# Mutating a nanobody against bacterial single-stranded DNA-binding protein

The target is a bacterial single-stranded DNA-binding protein.

Target sequence: MAFGLNRCELIGRLGADVTVNHLASGGRVANLSVATDESYLRNGERVDRTEWHRLVTFQDGLIDMLEKNARKGRLVYVEGKLQTRRWKKDGEDSDRFSTEILIVPGCRVQFLERPNGNGGGHAAPPAQEAAAPQGGAPESMQDFDDDIPF

Starting nanobody, numbered sequentially rather than by an antibody scheme: EVQLVESGGGLVQPGGSLRLSCAASGFTFDEYDIIHWVRRAPGKGEELVARILDYAESTYYADSVKGRFTISADISKNTAYLQMNSLRVEDTAVYYCARAKLDVNSPPYGTTEIHWGQGTLVTVSS

Co-folded model of the target and the binder:
Amino acid sequence: MAFGLNRCELIGRLGADVTVNHLASGGRVANLSVATDESYLRNGERVDRTEWHRLVTFQDGLIDMLEKNARKGRLVYVEGKLQTRRWKKDGEDSDRFSTEILIVPGCRVQFLERPNGNGGGHAAPPAQEAAAPQGGAPESMQDFDDDIPF
Amino acid sequence: EVQLVESGGGLVQPGGSLRLSCAASGFTFDEYDIIHWVRRAPGKGEELVARILDYAESTYYADSVKGRFTISADISKNTAYLQMNSLRVEDTAVYYCARAKLDVNSPPYGTTEIHWGQGTLVTVSS
């Protein structure tokens, strides 16, 4: 039996509300787009860098929770496993590859408090909120795909 | 031709156990197959009993069977199973195996057409 560890975790902000699709056979799949802010300083100058991650789950209970809570701009902690799948676009001879983070049983998903802690009280809305990442979840799997042969 | 053949049904007393099998032919099960057990009791509609998708490490069980039934698949034998324990009279039904394949060539995911087995009768009575 082969051994391996495939686990990935991130904290980032949702680029859009969760998308839930119903499978023809029954069941559901949820997709999330999560941005991580990976900007850094180079010689005192800011280099803006945002990485977009595609997250997928088929777990009904988790999907119920995501439908209630997963709104654009929310800060989320997620665990999952990295999966790269091969596919072909209609009419093309070459394979395309899409990388996603698959949330499987045993993986946590936890929405973190907004800055200024608005979740526990009945106070007026906070005067300030962290900005969501500038809006532009990738529009399709193709926007994330690399032409890497496998 | 894709075919699913259920077996293992029969007459059993309340509290007993049965293991249903769903043998596939015309294709080989893999991790992208979504395998379902669906039952139809007399005078009632269909109820999804259990579903397994190995790709997502995902199982589903109806509330009425949780803790008593276990779905599994053995790819090496090209067969799916429903282990039914602590059977009740209410579990009496025709049980069907159904299969759809997760379409990994579509972003987002879709599925192929659903293929159904012929069903196997489970009767729970004293």

All structures and binding outcomes here are computed predictions, with no experimental measurements behind them.

## 1. Arginine in place of Tyr109

Binder Tyr109, in CDR3, lies against target Val29, Val56, Phe58, Arg85 and Glu100, and hydrogen-bonds to Arg85 and Glu100. Think of arginine here as neutral for predicted binding; the starting design remains the running best.

Arg109 only grazes target Asn21, Leu23, Val29 and Asn31, and binder Arg51 loses its salt bridge to target Asp60. Gains elsewhere may compensate: binder Tyr55 meets target Gln83, and the backbones of binder Asp103 and Asn105 bond to target Arg85.

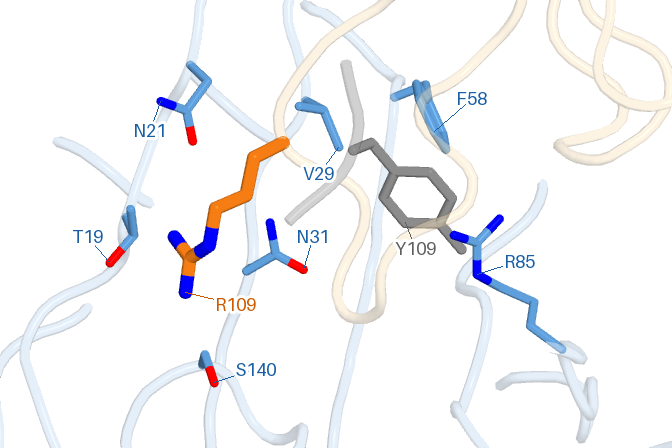
Arginine (orange) in place of binder Tyr109 (gray), with target residues in blue, including Asn21, Val29, Phe58 and Arg85. The close-ups each come from a single predicted structure, whose polar contacts are dashed; some don't hold up in repeat predictions, and the text doesn't count them.

## 2. Aspartate in place of Thr111

In the binder's CDR3, Thr111 rests on target Leu23 and hydrogen-bonds to the backbone of target Ala24. Where aspartate is introduced, predicted affinity climbs, and this candidate becomes the running best.

Asp111 keeps those contacts, packs against target Ala24 and bonds to both backbone and side chain of target Ser25. A carboxylate is well suited to accepting hydrogen bonds from a loop's amide and hydroxyl groups. That probably outweighs the loss of binder His36's bond to the Ser25 side chain and binder Arg51's salt bridge to target Asp60.

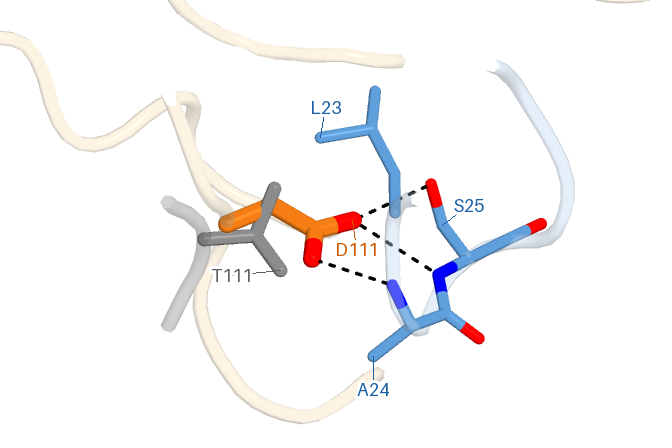
Aspartate in place of binder Thr111, beside target Leu23, Ala24 and Ser25.

## 3. Glutamine in place of Val104

The binder's Val104, in CDR3, leans on target Arg85 and bonds to it through its own backbone. For the glutamine variant, the computed strength of binding persists, and the running best stands.

Gln104 retains the backbone bond but loses the packing, while binder Asn105 and Pro107 leave target Trp87 and Arg54, respectively. These packing contacts seem to contribute little.

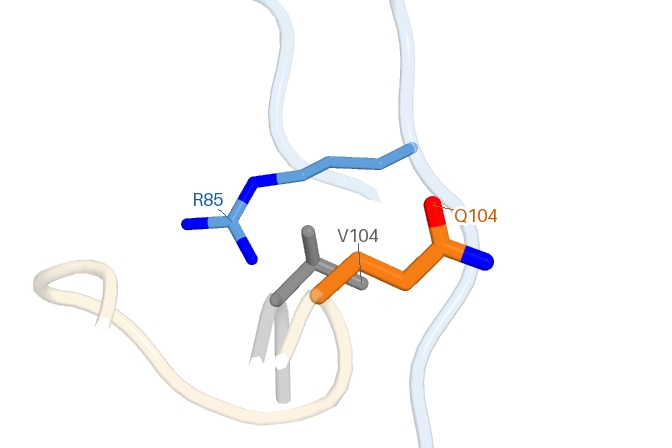
Glutamine in place of binder Val104, with target Arg85.

## 4. Glutamine in place of Tyr55

Binder Tyr55, in CDR2, sits against target Phe58 and Leu102 and hydrogen-bonds to target Glu100. Due to the glutamine mutation, the modelled interaction is severely undermined, so tyrosine stays.

No reliable bound arrangement emerges, leaving no new contacts to inspect. A flexible, polar amide is presumably a poor substitute for a broad ring on this hydrophobic patch.

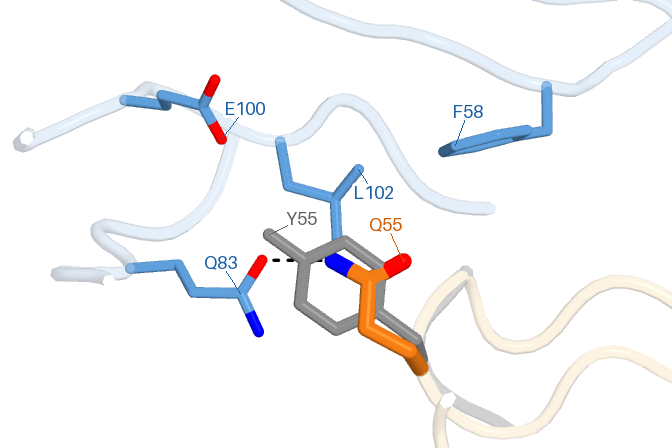
Glutamine in place of binder Tyr55, with target Phe58, Gln83, Glu100 and Leu102.

## 5. Histidine in place of Tyr55

Histidine puts a smaller ring where binder Tyr55 meets target Phe58, Leu102 and Glu100. Think of this mutation as a downgrade to predicted binding; it is not carried forward.

His55 trades those contacts for a hydrogen bond to target Gln83. Binder Arg51 regains target Asp60 and binder Glu57 reaches target Pro105, without making up the difference. Together with glutamine, this suggests that the site favors a large, mostly nonpolar ring over hydrogen bonding alone.

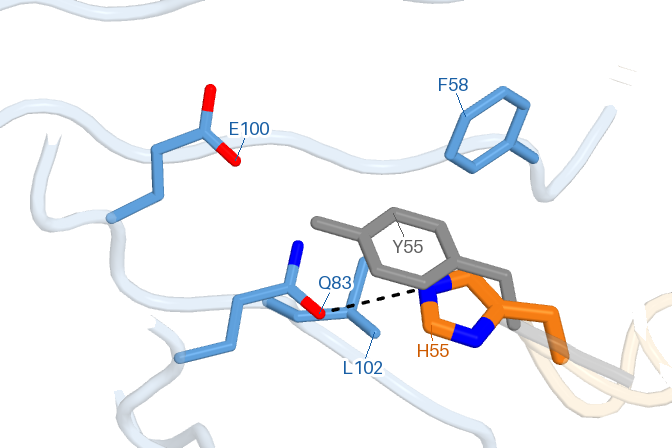
Histidine in place of binder Tyr55, with target Phe58, Gln83, Glu100 and Leu102.

## 6. Glutamine in place of Ala100

Near the start of CDR3, binder Ala100 just brushes target Ser25. Where glutamine is substituted, expected affinity falls steeply, and the running best keeps alanine.

The binder can no longer be placed on the target with confidence. One possibility is that the longer side chain lacks room and displaces CDR3 or the neighboring target loop.

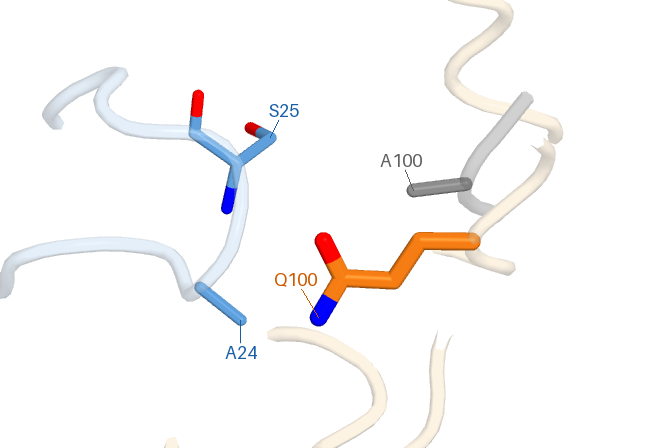
Glutamine in place of binder Ala100, near target Ala24 and Ser25.

## 7. Serine in place of Thr112

Binder Thr112, in CDR3, makes only glancing contact with target Ala24. For the serine variant, predicted binding strength holds about level, and the mutation is not adopted.

Ser112 has no lasting target contact, although the backbone of binder Tyr109 gains a bond to target Asn21. Threonine's methyl group appears dispensable at this edge of the interface.

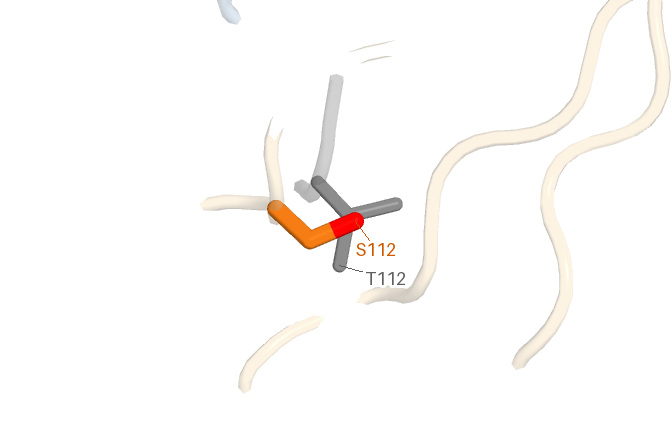
Serine in place of binder Thr112, with no target residue near enough to draw.

## 8. Tryptophan in place of Leu53

Leu53, in the binder's CDR2, presses against target Phe58. Due to the tryptophan mutation, the predicted interaction is greatly weakened, and leucine is retained.

The modelled complex is too uncertain to read for contacts. Binder Tyr55, Ala56, Leu102 and Tyr109 already crowd around target Phe58, so a bulky indole probably cannot fit among them.

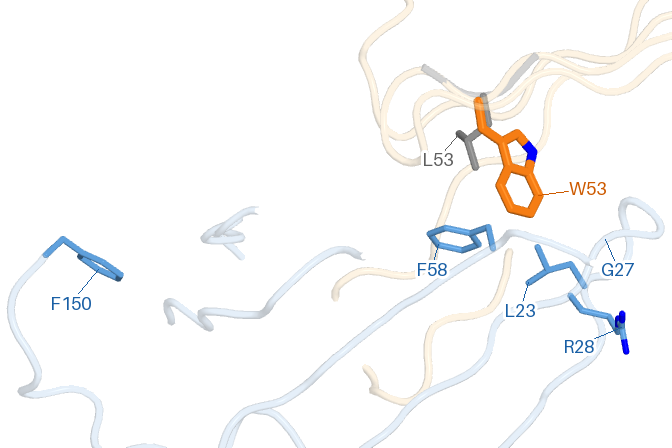
Tryptophan in place of binder Leu53, with target residues including Leu23, Arg28 and Phe58.

## 9. Threonine in place of Gly110

Binder Gly110, in CDR3, lies just within reach of target Leu23. Think of threonine here as an upgrade to predicted binding; it joins Asp111 in the running best.

Thr110 still only skims Leu23. Binder Arg51 recovers its salt bridge to target Asp60, while binder Asn105 and Pro108 lose their packing against target Trp87 and Asn21, respectively. The contacts do not clearly explain the gain. Replacing flexible glycine with a branched residue may steady the loop between Tyr109 and Asp111.

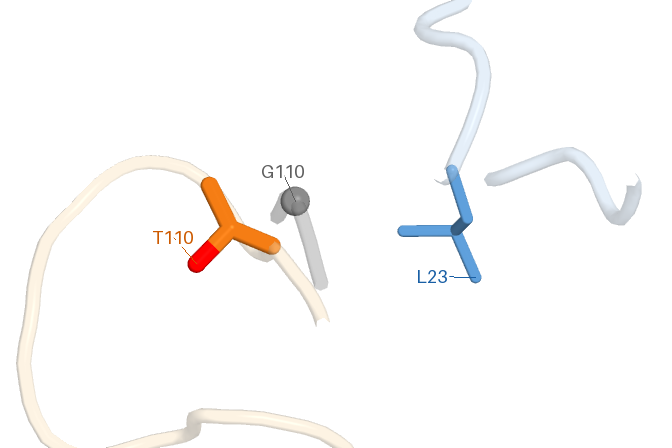
Threonine in place of binder Gly110, beside target Leu23.

## 10. Phenylalanine in place of Asp111

Binder Asp111 rests on target Leu23 and Ala24 and hydrogen-bonds to target Ala24 and Ser25. Where phenylalanine takes over, computed affinity drops sharply, so aspartate remains.

No trustworthy binding geometry is found. Threonine and aspartate can both bond to this target loop through their side chains, whereas a phenyl ring cannot and may also be too large.

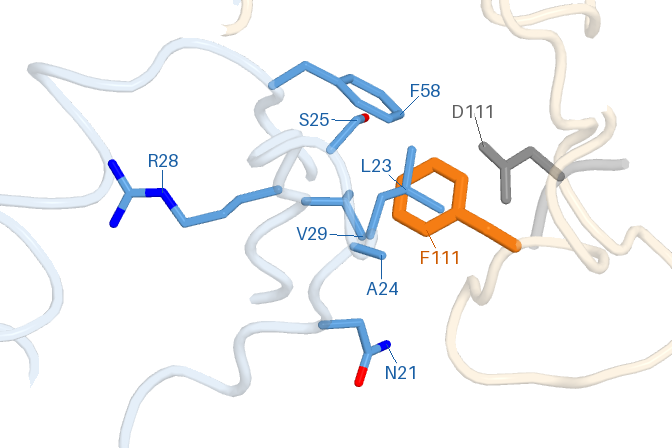
Phenylalanine in place of binder Asp111, with target residues including Leu23, Ala24 and Ser25.

## 11. Alanine in place of Ser58

The binder's Ser58, in CDR2, has only faint contact with the target's Phe58. For the alanine variant, the predicted strength of binding grows, and the running best now carries Ala58, Thr110 and Asp111.

Ala58 settles against the target ring, with no other contact changing. Removing the hydroxyl likely lets a small nonpolar group approach Phe58 without the cost of burying a polar one.

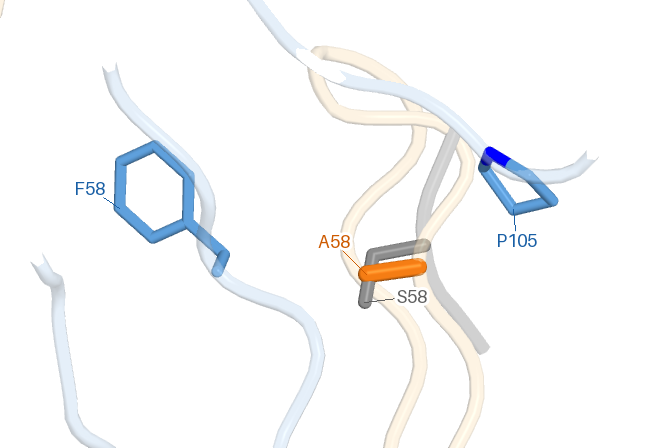
Alanine in place of binder Ser58, with target Phe58 and Pro105.

## 12. Phenylalanine in place of Leu53

This candidate puts a phenyl ring where binder Leu53 meets target Phe58. Due to the mutation, the computed interaction is badly undermined, and the running best is unchanged.

Phe53 still touches Phe58, and binder Val104 gains packing against target Arg85. However, binder Ala58 loses target Phe58, binder Glu57 loses target Pro105, and binder Ser106 loses its backbone bond to Arg85. As with tryptophan, extra bulk seems to disrupt a close fit.

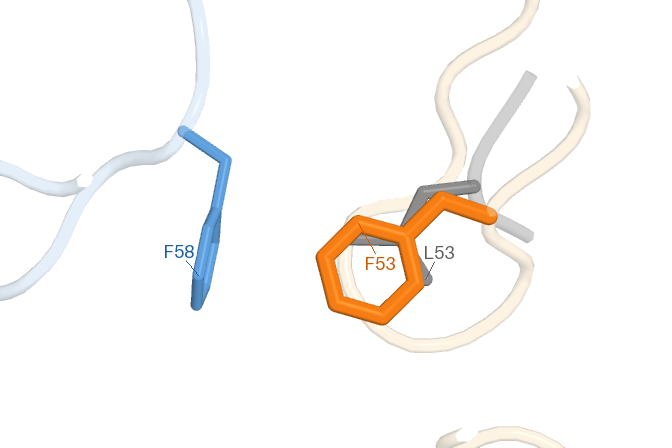
Phenylalanine in place of binder Leu53, beside target Phe58.

## 13. Glycine in place of Ser106

Binder Ser106, in CDR3, uses its backbone to hydrogen-bond to target Arg85. Think of glycine here as a neutral mutation for expected binding; the running best keeps serine.

Gly106 makes the same bond, which needs no side chain and may explain the tolerance. Binder Val104 gains contact with target Arg85, and binder Asn105 with target Trp87 and the Lys88 backbone, without evident benefit.

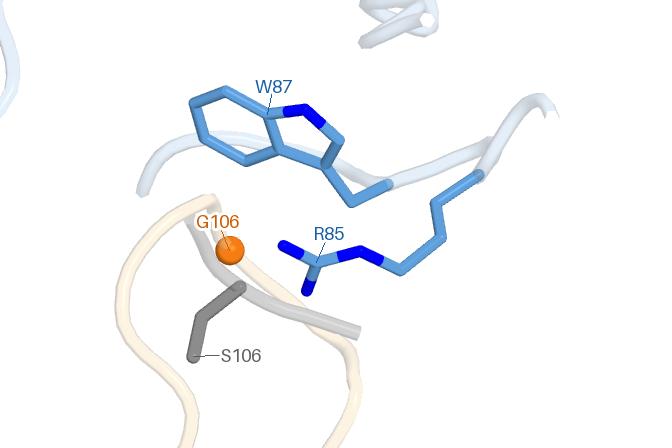
Glycine in place of binder Ser106, with target Arg85 and Trp87.

## 14. Glycine in place of Asn105

Binder Asn105, also in CDR3, lightly touches target Arg86, Trp87 and Lys88. Where glycine replaces it, modelled affinity slips, and the candidate is set aside.

The backbone bond to target Arg85 moves from binder Ser106 to Gly105, and binder Pro107 shifts from target Trp87 to Arg54. Binder Tyr55 gains a bond to target Glu100, and binder Val104 packs against Arg85. The added flexibility may nevertheless let the loop adopt a less favorable shape.

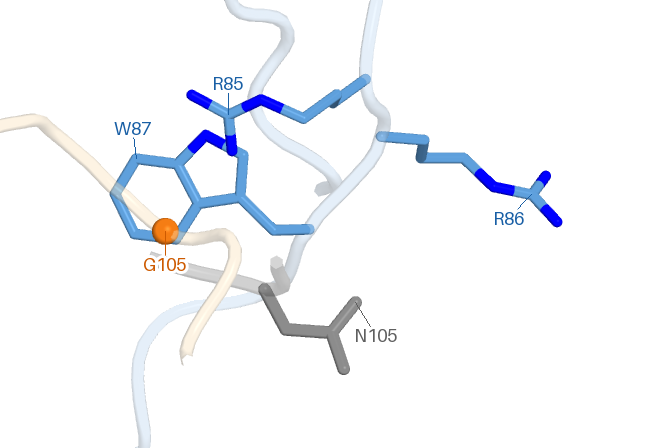
Glycine in place of binder Asn105, with target Arg85, Arg86 and Trp87.

## 15. Tryptophan in place of Arg51

Arg51, in the binder's CDR2, forms a salt bridge with Asp60 in a target helix. For the tryptophan variant, predicted binding strength shrinks, so arginine stays.

Trp51 lies against target Gly27 and Phe58, and binder His36, Leu48 and Tyr55 gain contacts with target Ser25, Gly26 and Glu100, respectively. These apparently fail to repay the loss of the charge pair, of binder Ser106's bond to target Arg85, and of binder Pro107's contact with target Trp87.

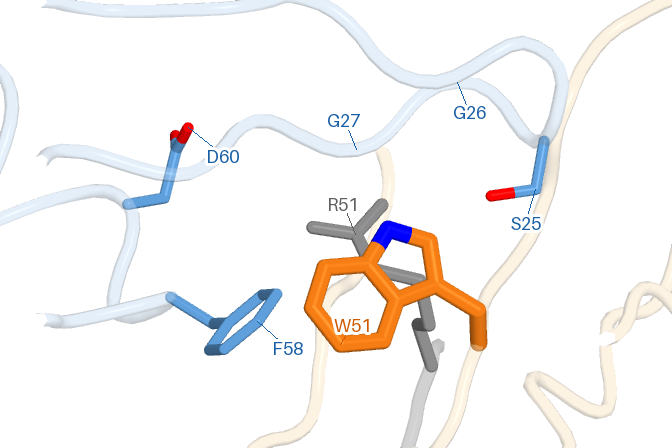
Tryptophan in place of binder Arg51, with target residues including Gly27, Phe58 and Asp60.

## 16. Threonine in place of Ala58

The methyl group of binder Ala58 rests on target Phe58. Due to the threonine mutation, the predicted interaction is weakened, and alanine is kept.

Thr58 contacts target Gln59 instead, and binder Tyr55 also loses Phe58, though binder Leu102 gains target Leu23. Both serine and threonine fare worse than alanine, suggesting a preference for a small side chain without a hydroxyl.

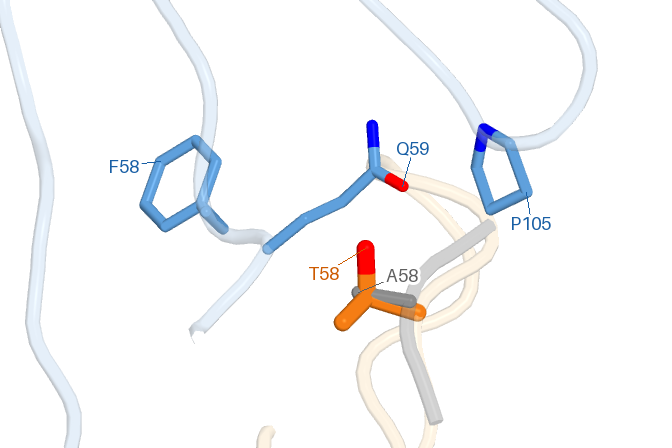
Threonine in place of binder Ala58, with target Phe58, Gln59 and Pro105.

## 17. Glutamate in place of Asp54

Binder Asp54 lies in CDR2 but has no persistent contact with the target. Think of glutamate here as neutral for computed binding; the running best stands.

Glu54 likewise finds no steady partner. With the charge preserved and no contact at stake, the extra methylene probably matters little.

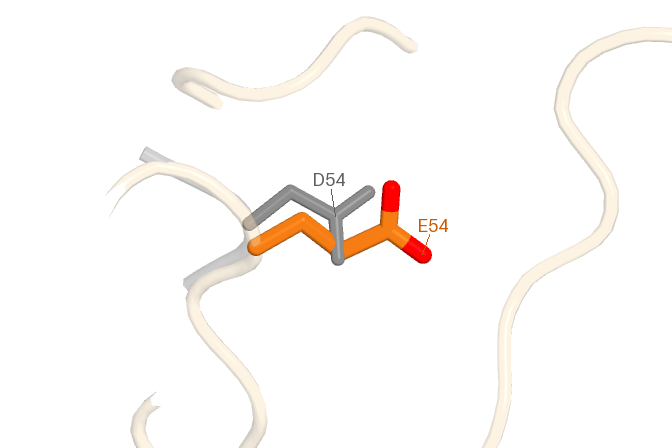
Glutamate in place of binder Asp54, with no target residue close enough to show.

## The final design

The overall best is candidate 11, with alanine in place of Ser58, threonine in place of Gly110 and aspartate in place of Thr111. Its predicted binding is far better than that of the starting design, and its interface is modelled with moderate confidence.

Final sequence: EVQLVESGGGLVQPGGSLRLSCAASGFTFDEYDIIHWVRRAPGKGEELVARILDYAEATYYADSVKGRFTISADISKNTAYLQMNSLRVEDTAVYYCARAKLDVNSPPYTDTEIHWGQGTLVTVSS

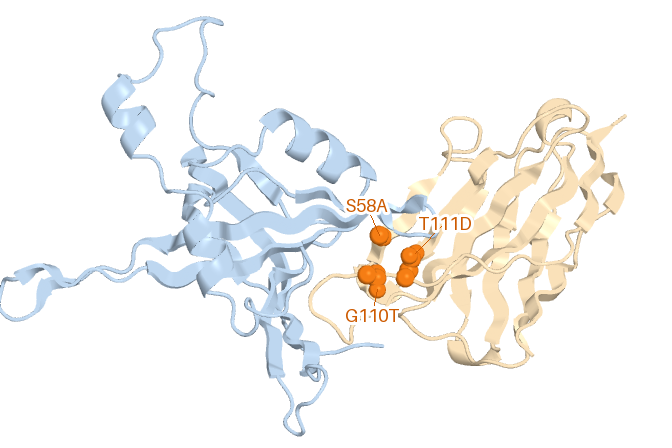
The whole final complex, with the target pale blue, the binder pale orange and the side chains that differ from the start as orange spheres.

## What this target wants from a binder

The predictions favor a closely fitted, nonpolar rim around target Phe58, formed by binder Leu53, Tyr55, Ala56, Ala58, Leu102 and Tyr109. Among the residues tried, they prefer a medium aliphatic leucine at 53, a broad tyrosine ring at 55 and a small alanine at 58.

Around that rim, they favor matched polar groups. Binder Asp111 accepts hydrogen bonds from the target loop at Ala24 and Ser25, and threonine is preferred to glycine beside it at 110. Binder Arg51 pairs with target Asp60; binder Glu57 pairs with target Lys81, though no mutation tests it. Target Arg85 is held partly by the backbone of binder Ser106 and Pro107, so loop shape may count for more than side chains there. Even the well-connected binder Tyr109 can give way to arginine, a reminder that contacts alone do not prove a residue essential.

The predictions disfavor aromatic bulk at binder positions 51, 53 and 111, smaller polar residues at 55, hydroxyl groups at 58, a long glutamine at 100 and glycine at 105.